Client: One arginine stands out at this site, meeting an asparagine, a glutamate and an aspartate of my 64-residue minibinder. It belongs to the target, nucleoside 2-deoxyribosyltransferase from Candidatus Aenigmatarchaeota archaeon.

The target is: MKVYISAPYTNKSVQQSNSIHGEIKDASYINFLDSIESAVKSLGFQTFLPHRDLHEWGKSNLSEEDVGRKSFEELNNSDLVIAYPEESVGVNIELGWASAFKKKVLILLKENQRTSIMHSGLTGVTDSKIIRFRDIMDLRTKLREELASIKQ

The starting binder is: DAITEEIIRKYAGLKAKLDELTRMYAAGEGDQEEVLKQMRLTIQAMQNAVEDYYVRQKYLAAQQ

Predicted starting complex, target first:
């Protein structure tokens, strides 16, 4: 089973003068993404992380059109979408694709984060669930519980 | 299995990174606040790898 990990890229990157791809320099954010991905992989899922697999952490030569096409294709080829949306335009576009493709979706929101009606209302379109978390340890535990149930 | 081997290699790489950060901190090299931050993040990633290893072995055993 393959998981598409949808999380902010543009808002977490620093613009580069010779590339359309930003560079992610926030070590805490890189560690957060890795903590999610490693928990998912520990259950035997394959993962797609656009930050690494499309943007190559800012080193990619892909055009904007190729990023859009490849993201769309990879999400459609995934069995499950895990989304950490924050306020990201990109994540919310990908949630729109996931719902149209009838993908199972896990939406990760911090415990005190205000819930958008569009995130909570996604259950009217596709099989989706909001996972609230206090910290990364709590998130990893809850993710593994949900993923173990889905793998059955 | 291949996932277990990946977790083990990841842990080894993280330990090497922590050893270098510890040397840098002791020597006063680099931005000391940034070095400490990187040490904390590396320790967290190492703890994650130990947890991932345990979880992986548990699920492999349950597939019997």
């Amino acid at each position: 089973m393959k998981v598409y990990i949808s999380a902010p890229y543009t808002n977490k990157s620093v613009q580069q003068s010779n590339s359309i791809h930003g560079e992610i320099k926030d070590a805490s954010y890189i560690n957060f993404l890795d903590s999610i991905e490693s928990a998912v992989k520990s259950l035997g899922f394959q993962t797609f992380l656009p930050h690494r697999d499309l943007h190559e952490w800012g080193k990619s030569n892909l055009s904007e059109e190729d990023v859009g096409r490849k993201s769309f294709e990879e999400l459609n080829n995934s069995d499950l979408v895990i989304a950490y949306p924050e306020e990201s335009v990109g994540v919310n576009i990908e949630l729109g694709w996931a719902s149209a493709f009838k993908k199972k979706v896990l939406i990760l929101l911090k415990e005190n984060q205000r819930t958008s009606i569009m995130h909570s209302g996604l259950t009217g379109v596709t099989d989706s669930k909001i996972i609230r978390f206090r910290d990364i340890m709590d998130l990893r535990t809850k993710l593994r519980e949900e993923l173990a149930s889905i793998k059955q | 299995d291949a996932i277990t081997e990946e977790i083990i290699r990841k842990y080894a790489g993280l330990k090497a990174k922590l050893d270098e950060l510890t040397r840098m901190y002791a020597a006063g090299e680099g931005d000391q606040e940034e070095v400490l931050k990187q040490m904390r993040l590396t320790i967290q990633a190492m703890q994650n790898a130990v947890e991932d290893y345990y979880v992986r072995q548990k699920y492999l055993a349950a597939q019997q």

Consultant: That is target Arg140. The structures and binding effects here are all computed predictions, not experimental measurements. On the binder's second helix, Asn48 hydrogen-bonds to that arginine, while Glu51 and Asp52 form salt bridges with it and with target Arg144. Earlier along that helix, Leu41 rests against target Ala27, Ser28 and Asn31. On the first helix, Glu6 pairs with target Lys41, and Lys10 with target Asp34.

Client: Each substitution is in the binder and is judged against the parent sequence, the best design so far. Is lysine 37 to histidine better, worse or a tie?

Consultant: Better, by prediction, and it is carried forward. Lys37, on the second helix, only grazes target Ser28, whereas histidine hydrogen-bonds to it. The less flexible side chain may hold that bond well enough to offset the loss of binder Ile3's packing against target Gly44 and binder Gln44's hydrogen bond to target Asn31.

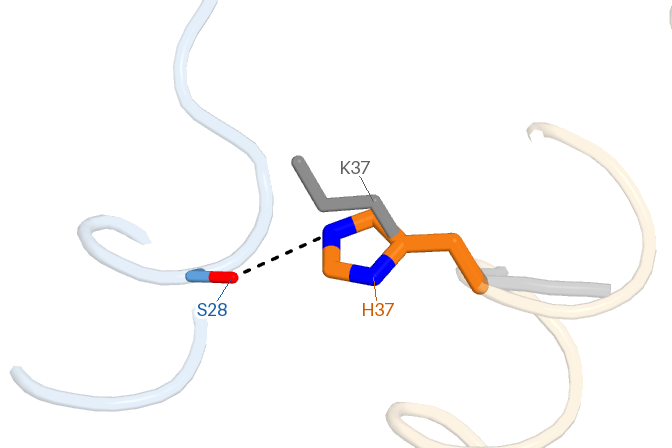
Lysine 37 to histidine beside target Ser28, with the old side chain gray, the new one orange and target residues blue. The close-ups each come from a single predicted structure, whose polar contacts are dashed; the discussion ignores those that don't recur across predictions.

Client: Would the arginine 56 to alanine variant bind less well than the parent sequence?

Consultant: Yes, far less well in the prediction, so it is dropped. Arg56, late in the second helix, brushes target Ser42, Leu43 and Gly44, and with alanine the binder cannot be placed reliably. Such light contacts don't explain so large a loss.

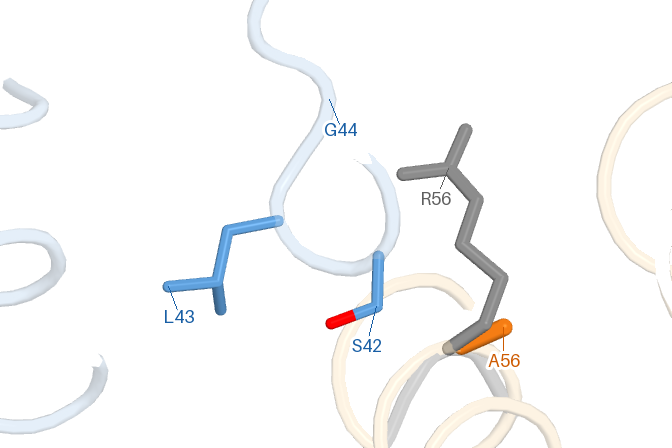
Arginine 56 to alanine, overlaid on the parent's pose near target Ser42, Leu43 and Gly44.

Client: Is it deleterious to combine lysine 10 to glutamate, leucine 41 to methionine and arginine 56 to lysine?

Consultant: Yes, it is predicted to be severely deleterious, and none is kept. The substitutions alter the salt bridge to target Asp34, the packing around target Ala27 and the light touch near target Leu43 all at once. No dependable complex emerges, and the blame can't be apportioned.

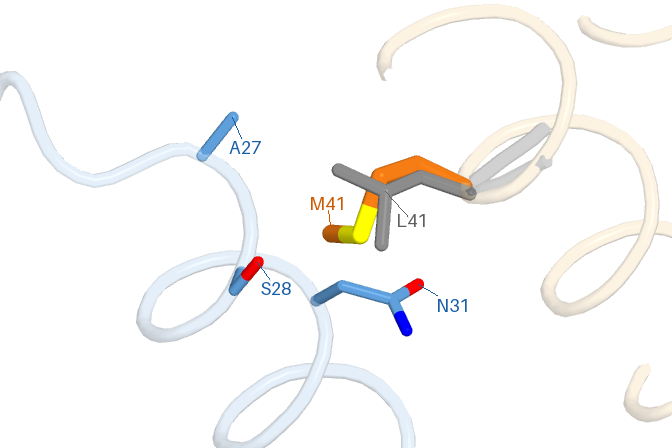
Leucine 41 to methionine, overlaid on the parent's pose near target Ala27, Ser28 and Asn31.

Client: Tell me whether lysine 10 to glutamate alone leaves binding better or worse.

Consultant: Worse, as modelled, so lysine stays. Its salt bridge with target Asp34 disappears, and glutamate finds no lasting partner. A negative side chain is probably repelled by the aspartate that attracts the lysine.

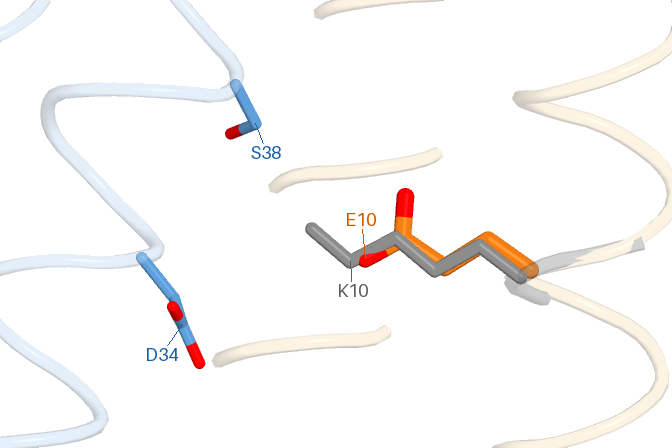
Lysine 10 to glutamate near target Asp34 and Ser38.

Client: Which direction does binding move with leucine 41 to glutamate?

Consultant: Steeply downward in the prediction, so leucine remains. Its packing against target Ala27, Ser28 and Asn31 gives way to an uncertain binding arrangement. Burying a carboxylate there would likely mean shedding water without a positive partner to compensate.

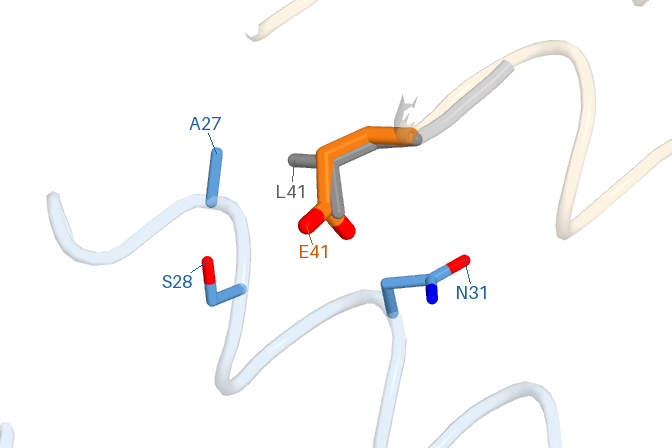
Leucine 41 to glutamate, overlaid on the parent's pose near target Ala27, Ser28 and Asn31.

Client: How would you tag asparagine 48 to histidine: better, worse or tie?

Consultant: Worse, as computed, and it is set aside. Histidine keeps the hydrogen bond to target Ser35 and the packing and backbone hydrogen bond with target Arg140, but loses asparagine's side-chain bond to that arginine. That seems to outweigh new packing against target Ile136 and new hydrogen bonds from binder Gln44 and Tyr59 to target Asn31 and Lys151, respectively.

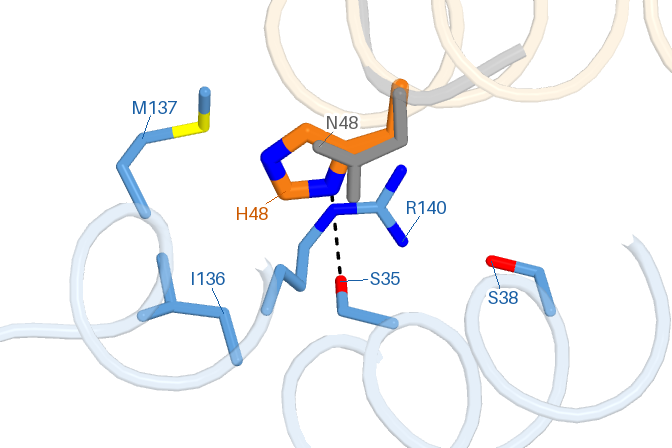
Asparagine 48 to histidine among target Ser35, Ile136 and Arg140.

Client: Would the lysine 10 to tyrosine variant bind less well?

Consultant: Yes, predicted binding is much weaker, and lysine is retained. Tyrosine gives up the salt bridge to target Asp34 and makes no stable contact, though binder Gln44 regains its bond to target Asn31. With both neutral and acidic replacements losing, the positive charge appears to matter.

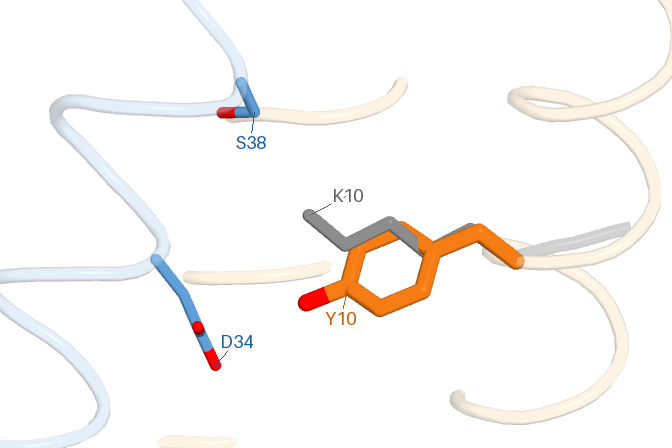
Lysine 10 to tyrosine near target Asp34 and Ser38.

Client: Are glutamine 38 to glycine, leucine 41 to valine and glutamate 51 to glutamine deleterious together?

Consultant: Yes, strongly so by prediction, and the parent sequence stands. Glycine loses a faint contact with target Ala27, and valine no longer packs against target Ser28. Gln51 trades the salt bridges with target Arg140 and Arg144 for hydrogen bonds and packing against Arg144, while binder Asn48 loses its side-chain bond to Arg140. Any of these could contribute, as could glycine's tendency to loosen helices.

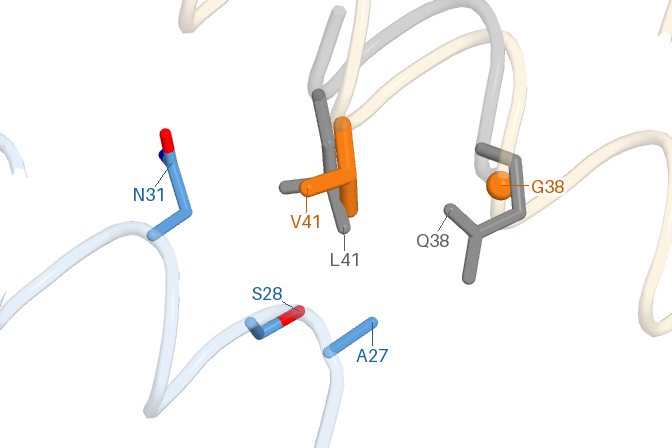
Leucine 41 to valine and glutamine 38 to glycine near target Ala27, Ser28 and Asn31.

Client: Does leucine 41 to valine by itself leave binding better or worse?

Consultant: Worse in the prediction, so it isn't kept. Valine still meets target Ala27 and Asn31 but seems too short to cover Ser28. The loss is smaller than in the combined variant, suggesting that at least one of the other substitutions adds harm there.

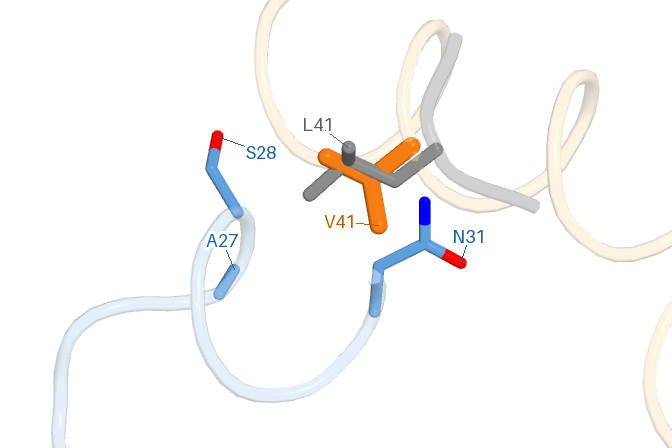
Leucine 41 to valine beside target Ala27, Ser28 and Asn31.

Client: Which way does binding go with leucine 41 to glutamine, glutamate 51 to isoleucine and valine 55 to phenylalanine?

Consultant: Far downward, as modelled, and all are discarded. A packing leucine turns polar, the charge pairing Glu51 with the target arginines vanishes, and a bulky ring replaces the valine against target Arg144. The binder has no trustworthy placement, and these possible causes can't be separated.

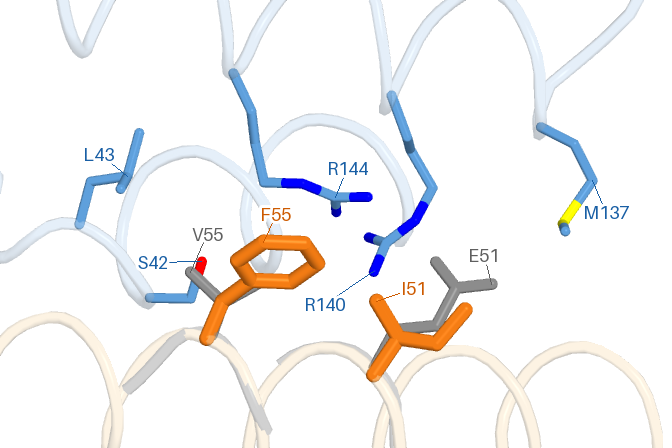
Valine 55 to phenylalanine and glutamate 51 to isoleucine, overlaid on the parent's pose near target Ser42, Leu43, Arg140 and Arg144.

Client: Tag the glutamate 51 to arginine variant: better, worse or tie.

Consultant: Worse, by a large predicted margin, so glutamate stays. The substitution puts a positive charge where a negative one pairs with target Arg140 and Arg144. Repulsion is a plausible reason that no convincing complex results.

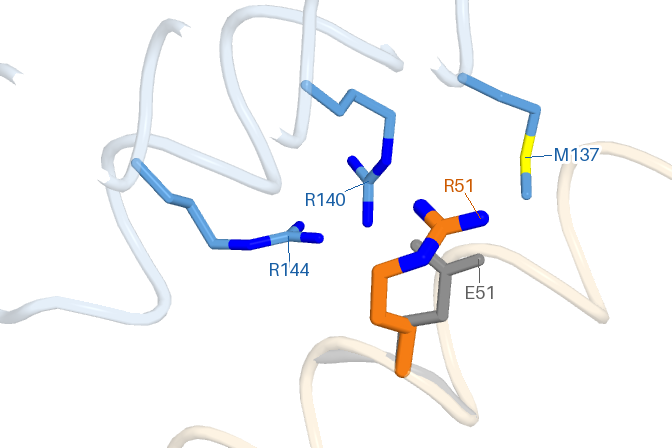
Glutamate 51 to arginine, overlaid on the parent's pose near target Arg140 and Arg144.

Client: Would a variant with glutamate 33 to alanine, glutamine 38 to leucine and tyrosine 54 to lysine bind less well?

Consultant: No, it is expected to bind better, and all three enter the parent sequence. Positions 33 and 54 have no persistent target contact before or after, and position 38 still only skims target Ala27. Elsewhere, binder Ile3 returns to target Gly44, and binder Gln44 again bonds to target Asn31. The benefit may be indirect, through helix stability or overall charge, and no single substitution can be credited.

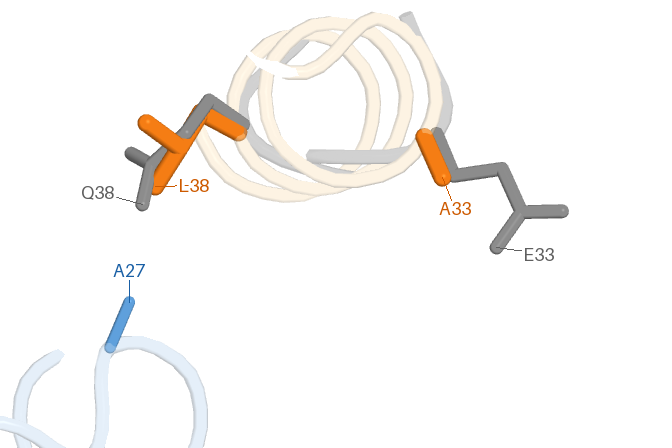
Glutamine 38 to leucine and glutamate 33 to alanine, shown with target Ala27.

Client: Is isoleucine 3 to valine deleterious to binding?

Consultant: No, it is predicted to be about neutral, and isoleucine stays. This first-helix residue goes from packing against target Gly44 to lightly touching target Lys41 and Ser42, so the Gly44 contact probably contributes little.

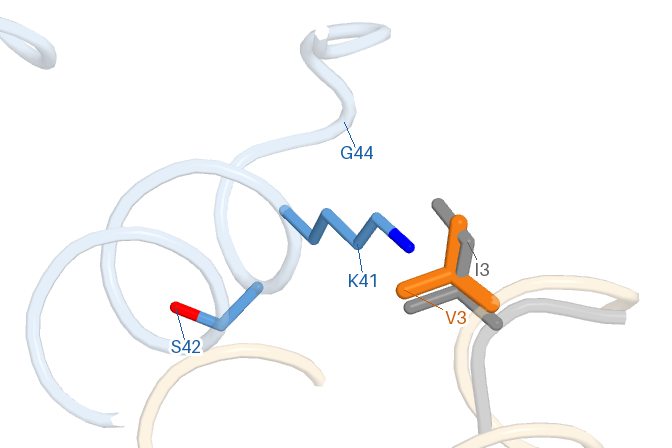
Isoleucine 3 to valine near target Lys41, Ser42 and Gly44.

Client: Tell me whether alanine 45 to valine makes binding better or worse.

Consultant: Worse, by computation, so alanine remains. Ala45, in the second helix, hardly reaches target Asn31. Valine packs against it, but binder Ile3 loses its contact with target Gly44. The branched side chain may shift the binder, or simply suit a helix less well.

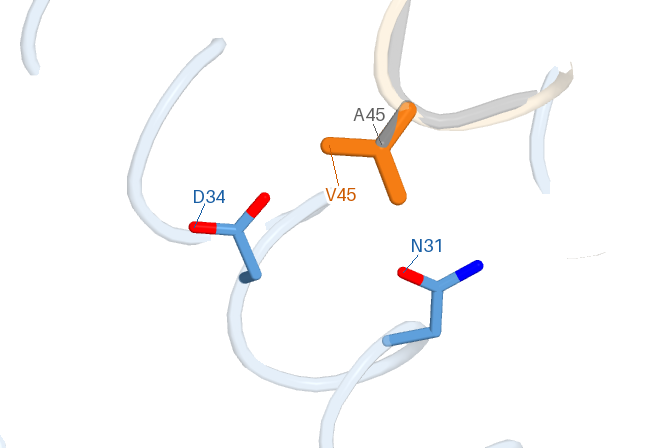
Alanine 45 to valine beside target Asn31 and Asp34.

Client: Where does binding move with asparagine 48 to serine?

Consultant: Sharply downward in the prediction, and asparagine is kept. Only the backbone hydrogen bond with target Arg140 survives. Serine appears too short to link target Ser35 and Arg140 as the amide does, or to lie against the arginine.

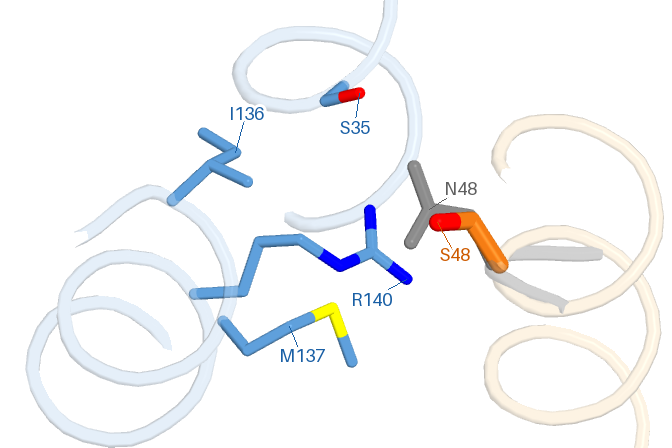
Asparagine 48 to serine near target Ser35 and Arg140.

Client: Better, worse or tie for aspartate 52 to methionine?

Consultant: Much worse, as predicted, so it is dropped. Aspartate pairs with target Arg140 and Arg144, hydrogen-bonds to target Ser38, and sits against that serine and Ser42. Methionine offers neither the charge nor comparable hydrogen bonding, which may be why the binder finds no clear position.

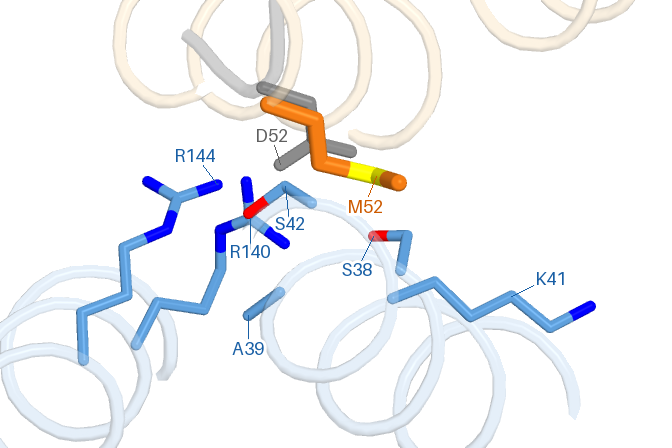
Aspartate 52 to methionine, overlaid on the parent's pose near target Ser38, Ser42, Arg140 and Arg144.

Client: Would the tyrosine 59 to valine variant bind less well than the parent sequence?

Consultant: No, modelled binding improves, and valine is carried forward. Near the end of the second helix, tyrosine only grazes target Leu43, while valine packs against it and binder Val55 gains packing against target Ser42. A compact hydrophobic side chain seems to let this end settle more snugly.

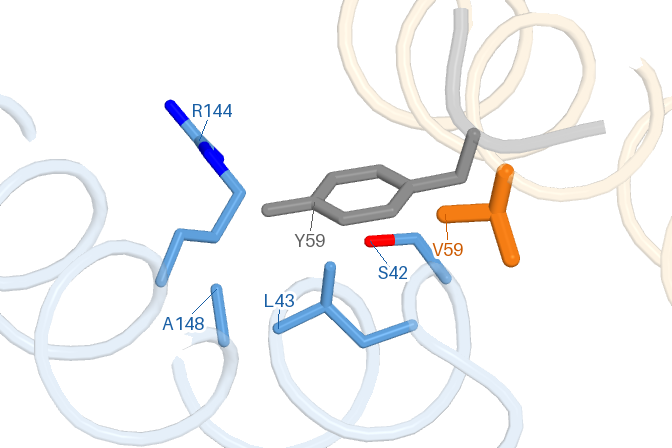
Tyrosine 59 to valine near target Ser42, Leu43 and Arg144.

Client: In this parent sequence, is arginine 56 to alanine deleterious?

Consultant: No, here it is predicted to be advantageous, and it is adopted. Arginine's glancing contacts with target Ser42, Leu43 and Gly44 shrink to a light touch on Ser42, which doesn't explain the gain. The same substitution fares very badly before positions 33, 38, 54 and 59 change, so its effect apparently depends on the surrounding sequence.

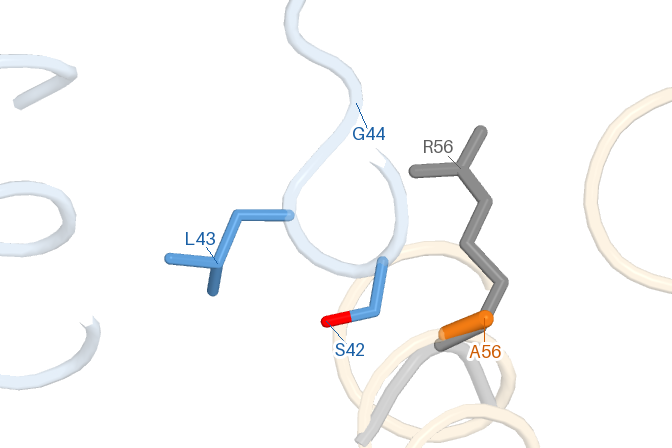
Arginine 56 to alanine beside target Ser42, Leu43 and Gly44.

Client: Does aspartate 52 to histidine leave binding better or worse?

Consultant: Far worse by prediction, so aspartate stays. Its contacts with the target's serines and arginines give way to a complex that can't be modelled with confidence. Like methionine, histidine is larger and lacks the negative charge, suggesting that this position needs a small acid.

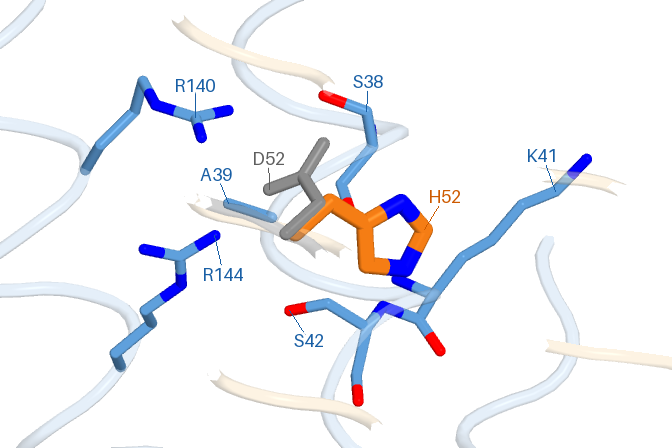
Aspartate 52 to histidine, overlaid on the parent's pose near target Ser38, Ser42, Arg140 and Arg144.

Client: Which design comes out best overall?

Consultant: The one carrying Ala33, His37, Leu38, Lys54, Ala56 and Val59. It is predicted to bind far better than the starting binder, with a confidently modelled interface.

Its sequence is: DAITEEIIRKYAGLKAKLDELTRMYAAGEGDQAEVLHLMRLTIQAMQNAVEDYKVAQKVLAAQQ

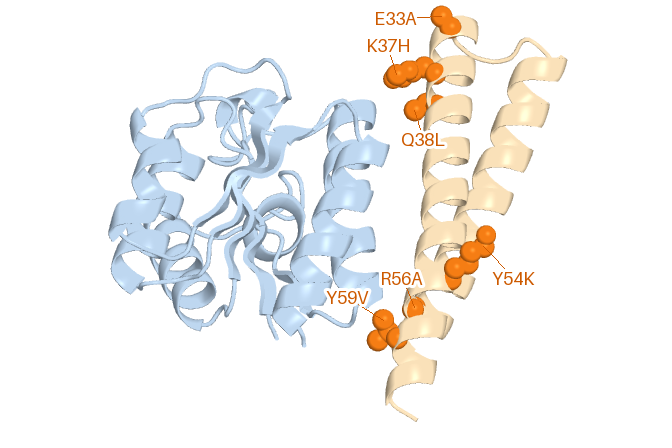
The whole final complex, with the target pale blue, the binder pale orange and side chains that differ from the start as orange spheres.

Client: So what does this target want from a binder?

Consultant: The predictions favor acidic side chains at binder positions 51 and 52, facing target Arg140 and Arg144, and asparagine at 48 linking target Ser35 and Arg140. They also favor a positive charge at 10 for target Asp34, leucine at 41 across target Ala27, Ser28 and Asn31, histidine at 37 for Ser28, and a compact hydrophobic residue at 59 against target Leu43. Binder Glu6, Gln44 and Val55 add contacts, though no variant isolates their worth.

They disfavor removing or reversing the charges at 10 and 52, making 51 positive, shortening or charging 41, putting serine or histidine at 48, and enlarging Ala45 to valine. At the margins, position 3 tolerates valine, while alanine at 56 is favored only in the later sequence, so even a lightly contacting residue is best judged in the design that will carry it.